Edits to a minibinder against a bacterial peptidoglycan binding-like domain

The target was a bacterial peptidoglycan binding-like domain-containing protein.

Target sequence: MTHFDDFAQCDYFSENSAQTLRAIGWLSNAKAFPTGPIDSKTFSKLKELLNAPWQPVVFAGVHNCDLCQFDPPCGHVNLFVPNGSIIFVCPELIVHYIAAHHYRPPHDFLSAVKDCPNTRTMQYKKRLLESGGRTLLPKAG

Starting binder: GRYRMRVRIRVRRARHHPIARVYVYPADDDDPDDYVLIVIIDEPRLKTLREYRRYAVRFLRRRGYDVVV

In silico complex, binder last:
Amino acid sequence: MTHFDDFAQCDYFSENSAQTLRAIGWLSNAKAFPTGPIDSKTFSKLKELLNAPWQPVVFAGVHNCDLCQFDPPCGHVNLFVPNGSIIFVCPELIVHYIAAHHYRPPHDFLSAVKDCPNTRTMQYKKRLLESGGRTLLPKAG
Amino acid sequence: GRYRMRVRIRVRRARHHPIARVYVYPADDDDPDDYVLIVIIDEPRLKTLREYRRYAVRFLRRRGYDVVV
Repeated sequence: MTHFDDFAQCDYFSENSAQTLRAIGWLSNAKAFPTGPIDSKTFSKLKELLNAPWQPVVFAGVHNCDLCQFDPPCGHVNLFVPNGSIIFVCPELIVHYIAAHHYRPPHDFLSAVKDCPNTRTMQYKKRLLESGGRTLLPKAG
Repeated sequence: GRYRMRVRIRVRRARHHPIARVYVYPADDDDPDDYVLIVIIDEPRLKTLREYRRYAVRFLRRRGYDVVV
């Protein structure tokens, strides 16, 4: 899977959005990552947001966990979490990394998840735009 | 009521990642900012722009686009 350090500017989706996006949970078996417990309500919220994430691009391919030895899970969607002047972006596999590999996401990401509106609401879209998310949208849309 | 949108594509390899970004435009629109869709191709076996373009055309045609080659 493509790797980013946590908080790295993320140019995965486009060069234009890299200034706005910060990568969270783009792990690799070649790089150490923080471990520890997270609040169960926050974990449940993260799973809920990933049930129907907003997708500004079409993804042709899948992310595979390279931390697993057997039957690695895969993912093909991403979650965009607005946080004021920037947007955190995490792969769907973040749930697996937390549950199976004890990944502890940064505090600021977990706080943004707790405050994130449901992804199917106008409040969510408004928060994305306020956080600089226009660069994720086609010009007409 | 489904129609096949006629599109043209522009394939760009990412500078720092083994992926390609495919910008999909209405076939008769020359504005480089007027794309209707971006497709991210993340397939480690693909190496060249020709391979990415071929993959993109096949992917979009399966999704119902009329891709102008």

All structures and outcomes described here were predicted by computation, and none was measured in an experiment.

Round 1. The first edits were R21E+D42E+L49I. Binder R21, on the second strand, hydrogen-bonded to the backbone of target D11 and Y12. D42, on the third strand, hydrogen-bonded to target Y12 and paired backbones with A60, while the binder's helical L49 had no steady contact. The calculation disfavored the variant, and the starting binder remained the working design. E42 added hydrogen bonds to target T2, but E21 only grazed F13 and S14. Losing arginine's hydrogen-bond donors may have outweighed any gain.

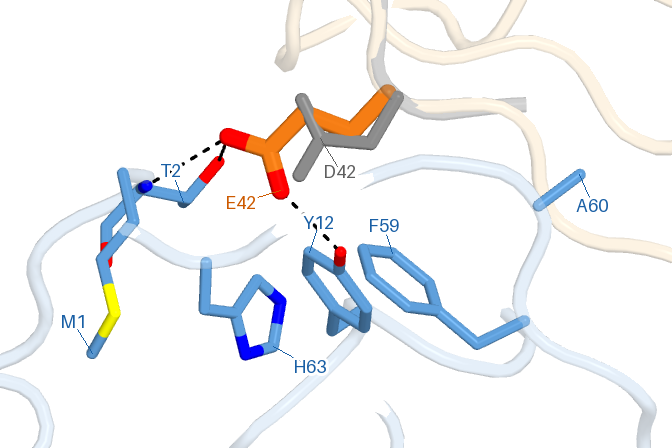
D42E near target T2, Y12, F59, A60 and H63, with the old side chain gray, the new one orange and target residues blue. Only one of the repeated predictions is pictured each time, with dashes for its possible hydrogen bonds; a bond that most other predictions lack is treated as absent in the text.

Round 2. I41T changed a third-strand residue that only brushed target A60. It came out behind in the prediction, with no reliable binding pose. So marginal a contact did not explain the loss. Isoleucine may instead have supported the strand from within the binder, a role less suited to the smaller, polar threonine.

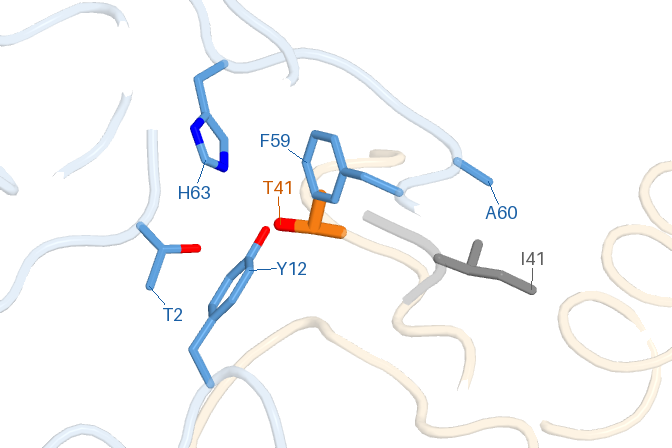
I41T, overlaid on the earlier design's pose, with target T2, Y12, F59, A60 and H63.

Round 3. R15S+A27V+D34N altered the binder's loops, where R15 grazed target E15 and the other two residues had no steady contact. The prediction was essentially unchanged, and the edits were not kept. S15 and V27 held no lasting contact, and N34 just reached target A140, consistent with changes at the margins of the site.

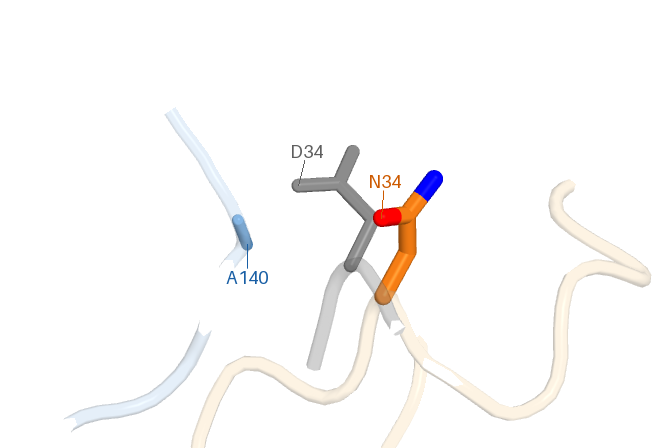
D34N beside target A140.

Round 4. In H17L+R21K+D42V, the binder's loop residue H17, which lay against target T2 and F4 and hydrogen-bonded to D11, changed along with the hydrogen-bonding R21 and D42. This combination was disfavored by the calculation. L17 rested on target Y12, K21 made only glancing contact, and V42 lay against target G61, V62 and H63. All three positions had lost their side-chain hydrogen bonds, for which the new packing apparently did not compensate.

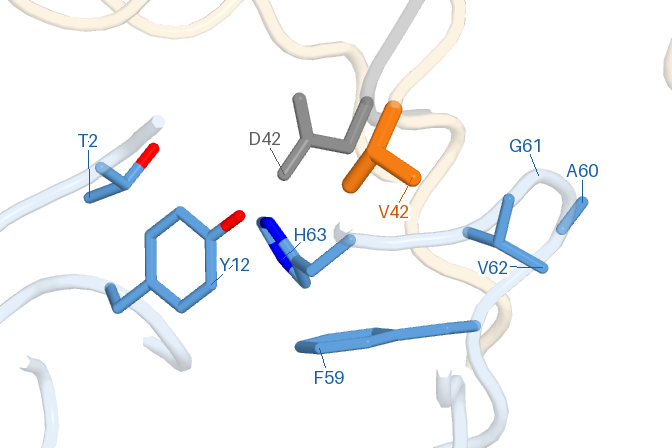
D42V with target T2, Y12, F59, A60, G61, V62 and H63.

Round 5. R12V+A14G+D42E combined edits at two binder positions without steady contact, in the first strand and the following loop, with a longer acid in place of the aspartate bonded to target Y12. The variant came out ahead in the prediction and became the working design. E42 kept the Y12 bond and added bonds to target T2 and H63, although binder H17 lost F4 and D11. Glutamate's extra reach was a plausible cause, but V12 and G14, still out of contact, could have contributed through the fold.

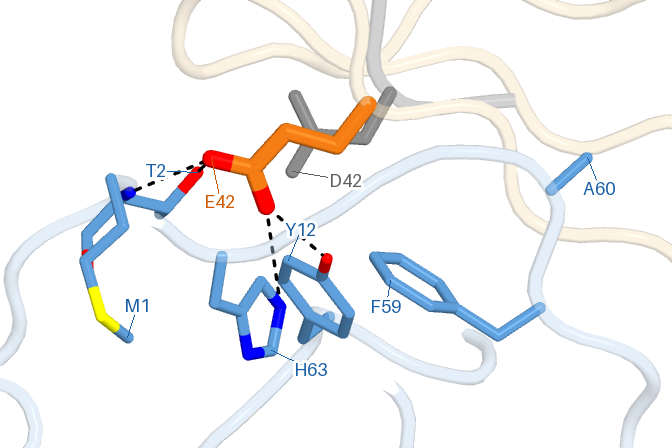
D42E among target M1, T2, Y12, F59, A60 and H63.

Round 6. R21W+E42V+Y55G replaced the arginine bonded to the target's D11 backbone, the glutamate bonded to T2, Y12 and H63, and a tyrosine of the binder's helix that brushed target A60. The calculation strongly disfavored it. W21 lay along target Y12, S14 and E15 and bonded to the Y12 backbone, but V42 could make no side-chain hydrogen bonds, and G55 lost contact. Both the missing carboxylate and a helix-weakening glycine may have mattered.

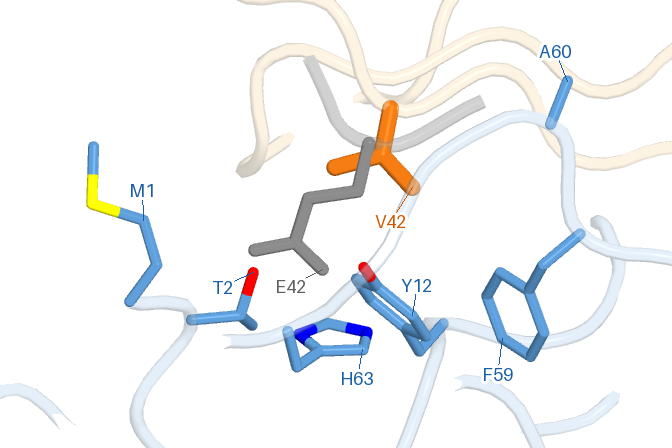
E42V with target M1, T2, Y12, F59, A60 and H63.

Round 7. The next edits were D34L+I41F+R63I. In the working design, D34 formed a salt bridge with target K139, while I41 and the helical R63 lightly touched target A60 and V58, respectively. The variant fell far behind in the prediction and could not be placed confidently on the target. Leucine could not sustain the salt bridge, and phenylalanine may have crowded the space around position 41, but these effects were not separable.

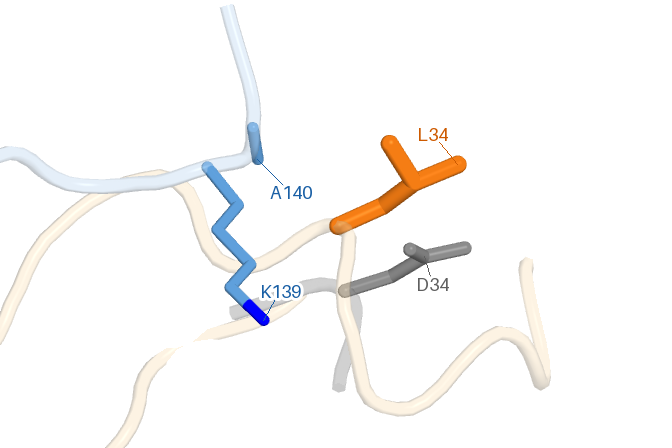
D34L near target K139 and A140.

Round 8. D34N+Y35W+I40V changed the aspartate paired with target K139, the adjacent loop tyrosine resting on P138, and a third-strand isoleucine set against target Y12, F13, V57 and F59. The calculation favored this set, which was carried into the working design. N34 gave up the salt bridge, but W35 covered both target L137 and P138. V40 kept its backbone bonds and most of its packing, and binder H17 regained F4 and D11. The broader ring on a nonpolar patch may have helped, though no edit was tested alone.

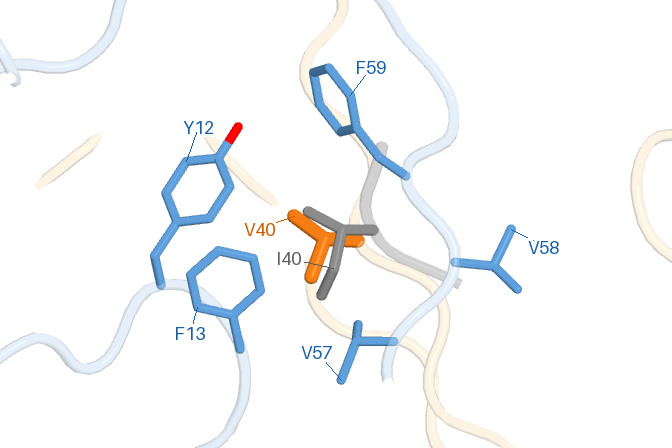
I40V against target Y12, F13, V57, V58 and F59.

Round 9. F59W enlarged the phenylalanine on the binder's helix that sat against target V58 and A60. This single edit was heavily disfavored by the calculation, which gave no dependable pose. The space between the helix and the target strand probably accommodated a phenyl ring but not the larger indole.

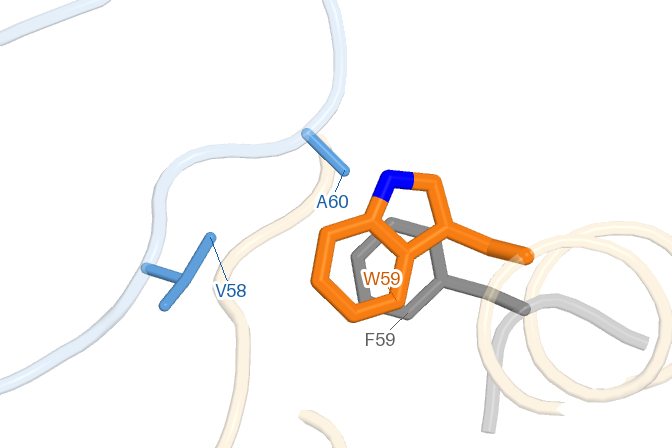
Binder edit F59W beside target V58 and A60.

Round 10. W35K+I38T+R63N replaced the tryptophan on target L137 and P138, a third-strand isoleucine against target V57, and the arginine grazing V58. The prediction put the variant behind the working design. T38 preserved the V57 contact and the backbone bond to V58, whereas K35 merely skimmed target P138 and K139, and N63 lost contact. Exchanging a flat ring for a positive charge near the target's own lysine was a likely liability.

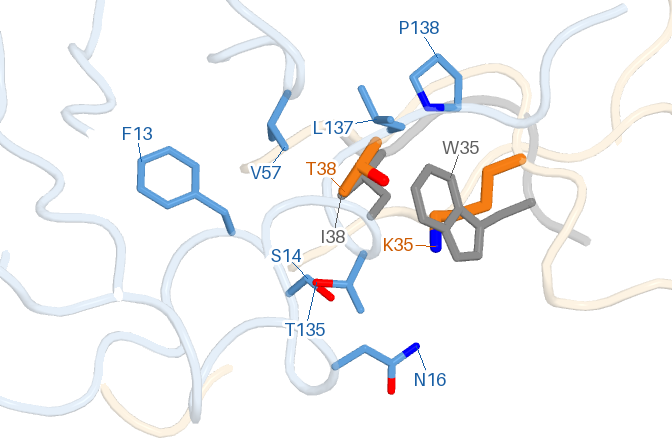
I38T and W35K with target F13, S14, N16, V57, T135, L137 and P138.

Round 11. Y55A trimmed the helical tyrosine that lightly touched target A60. It came out far behind in the prediction. A55 had no steady contact, and binder H17 lost its bond to target D11, but these changes seemed small for such a penalty. Since alanine suits helices, the missing ring was the likelier cause, perhaps as support for the binder's strands; the same loss could have contributed in round 6.

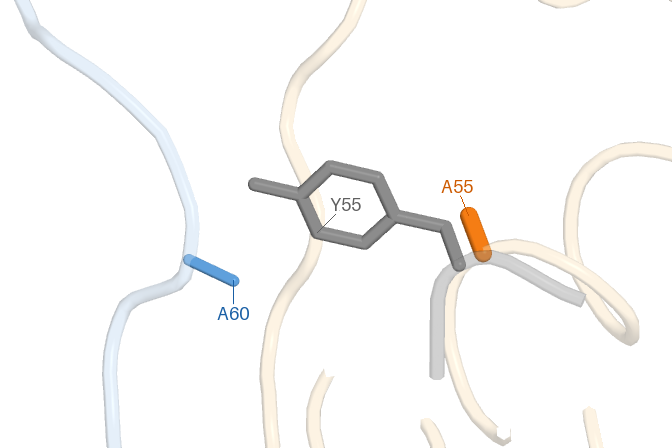
Y55A near target A60.

Round 12. I41K put a charge at the strand position where isoleucine just met target A60. The calculation disfavored it by a wide margin and found no trustworthy pose. Together with the threonine and phenylalanine variants, this suggested a snug, nonpolar environment that suited isoleucine's branched shape.

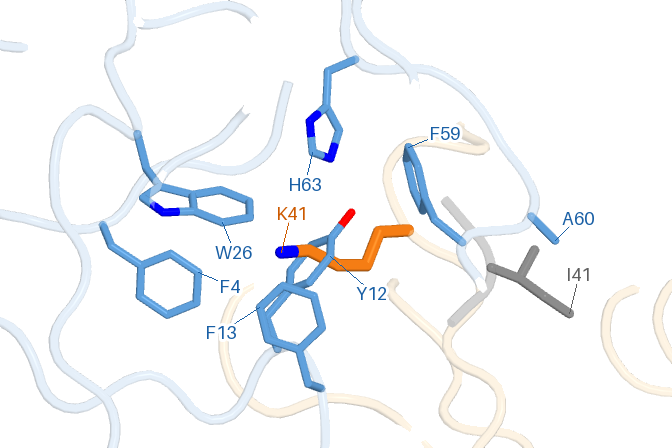
I41K, overlaid on the earlier design's pose, with target F4, Y12, F13, W26, F59, A60 and H63.

Round 13. D33Q neutralized and lengthened a binder loop residue that made only slight contact with target K139. The variant finished far behind in the prediction, its position on the target uncertain. The aspartate might have shaped the loop or attracted the lysine from a distance, but the contacts did not account for so large an effect.

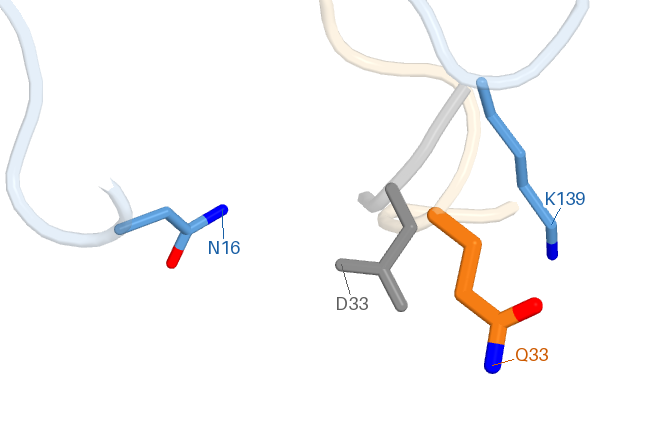
D33Q, overlaid on the earlier design's pose, with target N16 and K139.

Round 14. I19E+V36L+E42I altered the second-strand isoleucine on target Y12, a third-strand valine brushing P138, and the glutamate bonded to T2, Y12 and H63. The set was disfavored by the calculation. E19 took up hydrogen bonds to target T2 and Y12, I42 lay along target F59, G61, V62 and H63, and L36 lost contact. Binder H17, R21 and Y23 also shed contacts. An acid at position 19 apparently could not stand in for one at 42, at least in this combination.

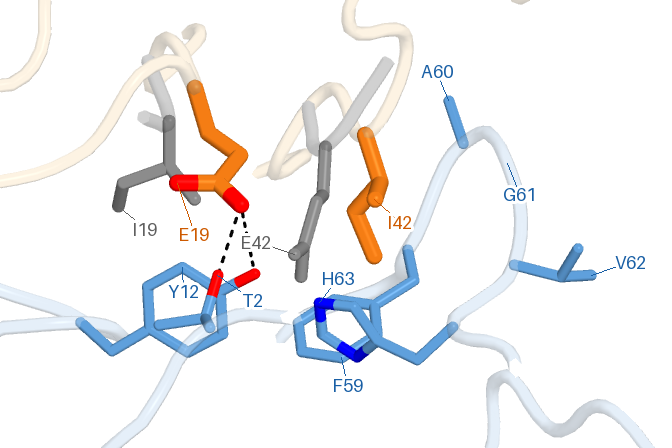
E42I and I19E with target T2, Y12, F59, A60, G61, V62 and H63.

Round 15. R21I+D33L+R63E changed three charged residues. R21 at this stage bonded to the target's D11 backbone, lay along Y12, F13 and S14, and formed a salt bridge with E15; D33 and R63 grazed target K139 and V58. The prediction placed the variant far behind, without a credible pose. Isoleucine could supply none of arginine's polar bonds, although round 13 suggested that losing D33 might have been enough.

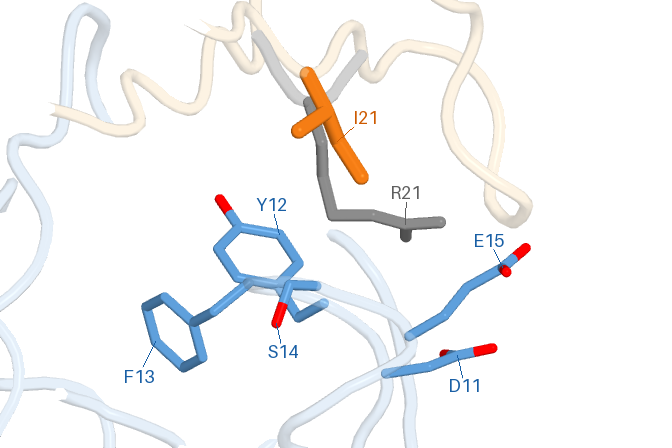
R21I with target D11, Y12, F13, S14 and E15.

Round 16. W35Y+V40M+E42W replaced the ring on target L137 and P138, the valine against target Y12, V57 and F59, and the hydrogen-bonding glutamate. The calculation weighed heavily against it. Y35 retained only P138, M40 additionally reached target F13, and W42 leaned on H63 without side-chain hydrogen bonds. Binder H17 lost its contacts while H16 took over F4 and D11, suggesting that the added bulk had displaced that loop.

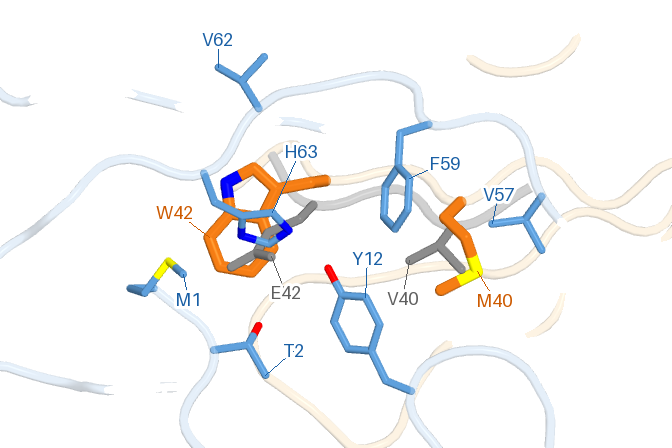
E42W and V40M with target M1, T2, Y12, V57, F59, V62 and H63.

Round 17. I38K placed lysine where isoleucine had lain against target V57 and paired backbones with V58. It came out ahead in the prediction and was adopted into the working design. K38 kept both interactions and added hydrogen bonds to target S14 and the T135 backbone, although binder H17, R21 and Y23 lost some contacts. Here the gain belonged to one edit. Lysine's hydrocarbon stem probably preserved the packing while its amine reached polar partners that neither isoleucine nor the short threonine had engaged.

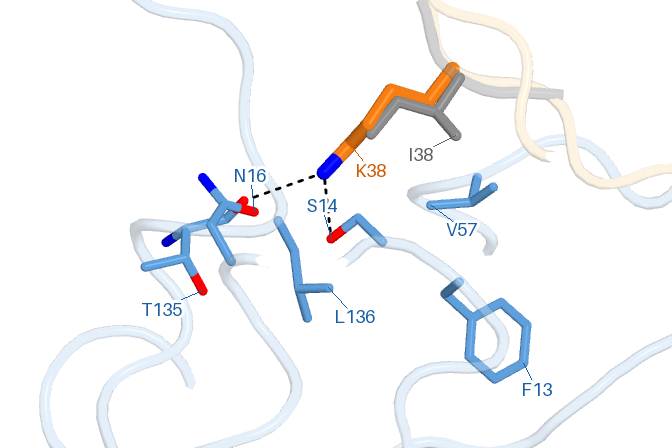
I38K among target F13, S14, N16, V57, T135 and L136.

Round 18. R21N+N34D+E42K shortened the arginine engaging target D11, S14 and E15, restored an acid near K139, and reversed the charge of the glutamate bonded to T2, Y12 and H63. The variant was strongly disfavored by the calculation, and no pose was well defined. Since D34 had been tolerated earlier, the likelier causes were asparagine's short reach and lysine's inability to accept hydrogen bonds.

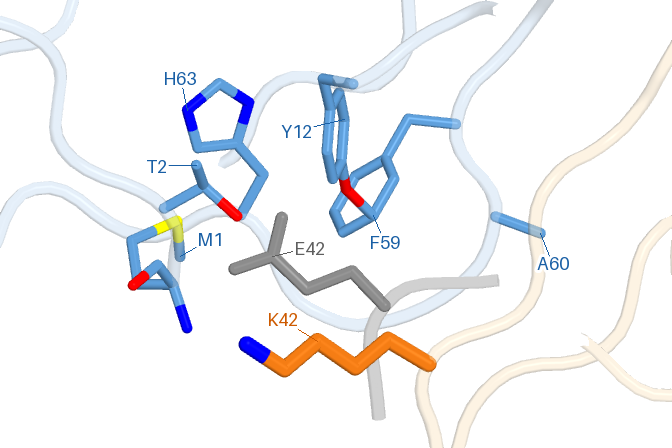
E42K with target M1, T2, Y12, F59, A60 and H63.

Round 19. H17N+K38R+V39G changed the histidine on target T2 and F4, the lysine bonded to S14 and T135, and the third-strand valine against V58. It trailed far behind in the prediction, with no convincing placement on the target. Glycine removed a packing side chain and may have loosened the pairing strand, so the result said little about arginine at 38 or asparagine at 17 individually.

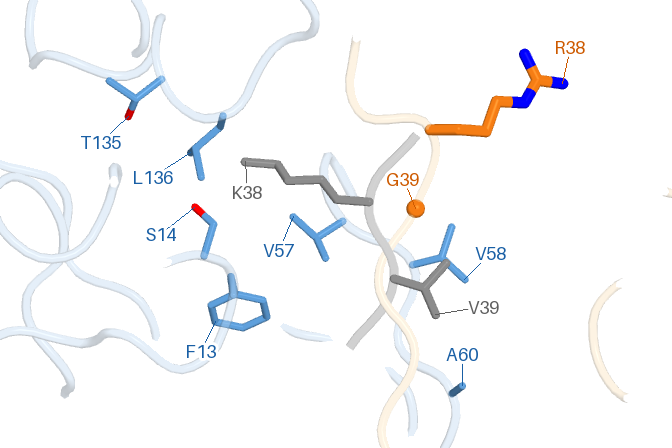
K38R and V39G, overlaid on the earlier design's pose, with target F13, S14, V57, V58, A60, T135 and L136.

The best design was the one from round 17, carrying R12V+A14G+D34N+Y35W+I38K+I40V+D42E. It came out far ahead of the starting binder in the prediction, with a confidently modelled interface.

Final binder: GRYRMRVRIRVVRGRHHPIARVYVYPADDDDPDNWVLKVVIEEPRLKTLREYRRYAVRFLRRRGYDVVV

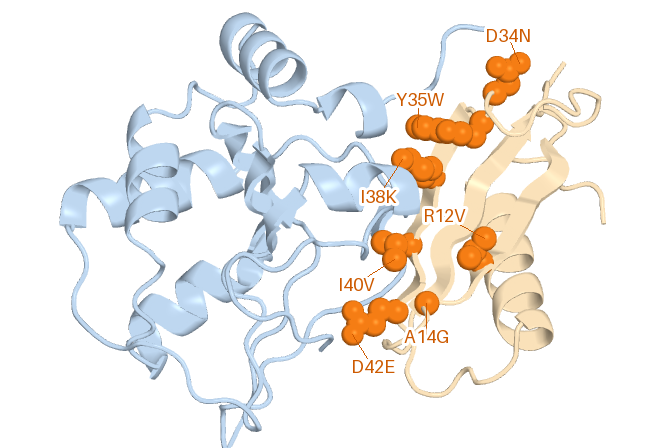
The whole final complex, with the target pale blue, the binder pale orange and side chains that differ from the start as orange spheres.

The predictions favored a binder whose third strand paired backbones with target V58 and A60. Along that strand they favored lysine at 38, crossing target V57 to reach S14 and T135; valine at 39 against V58; a compact nonpolar residue at 40 against target Y12, F13, V57 and F59; and glutamate at 42, bonded to T2, Y12 and H63. Around it, the preferred design placed H17 on target T2 and F4, I19 on Y12, R21 toward D11, S14 and E15, W35 on L137 and P138, and the binder's F59 on V58 and A60. Among the retained edits, only I38K was tested alone.

The calculations disfavored every variant that replaced R21 or put a nonpolar or positive residue at 42, though always alongside other edits. Single edits argued more directly against enlarging binder F59 to tryptophan, making I41 polar, trimming Y55 to alanine or exchanging D33 for glutamine. The last three residues scarcely touched the target, yet the predictions favored preserving them as much as the residues that carried the interface.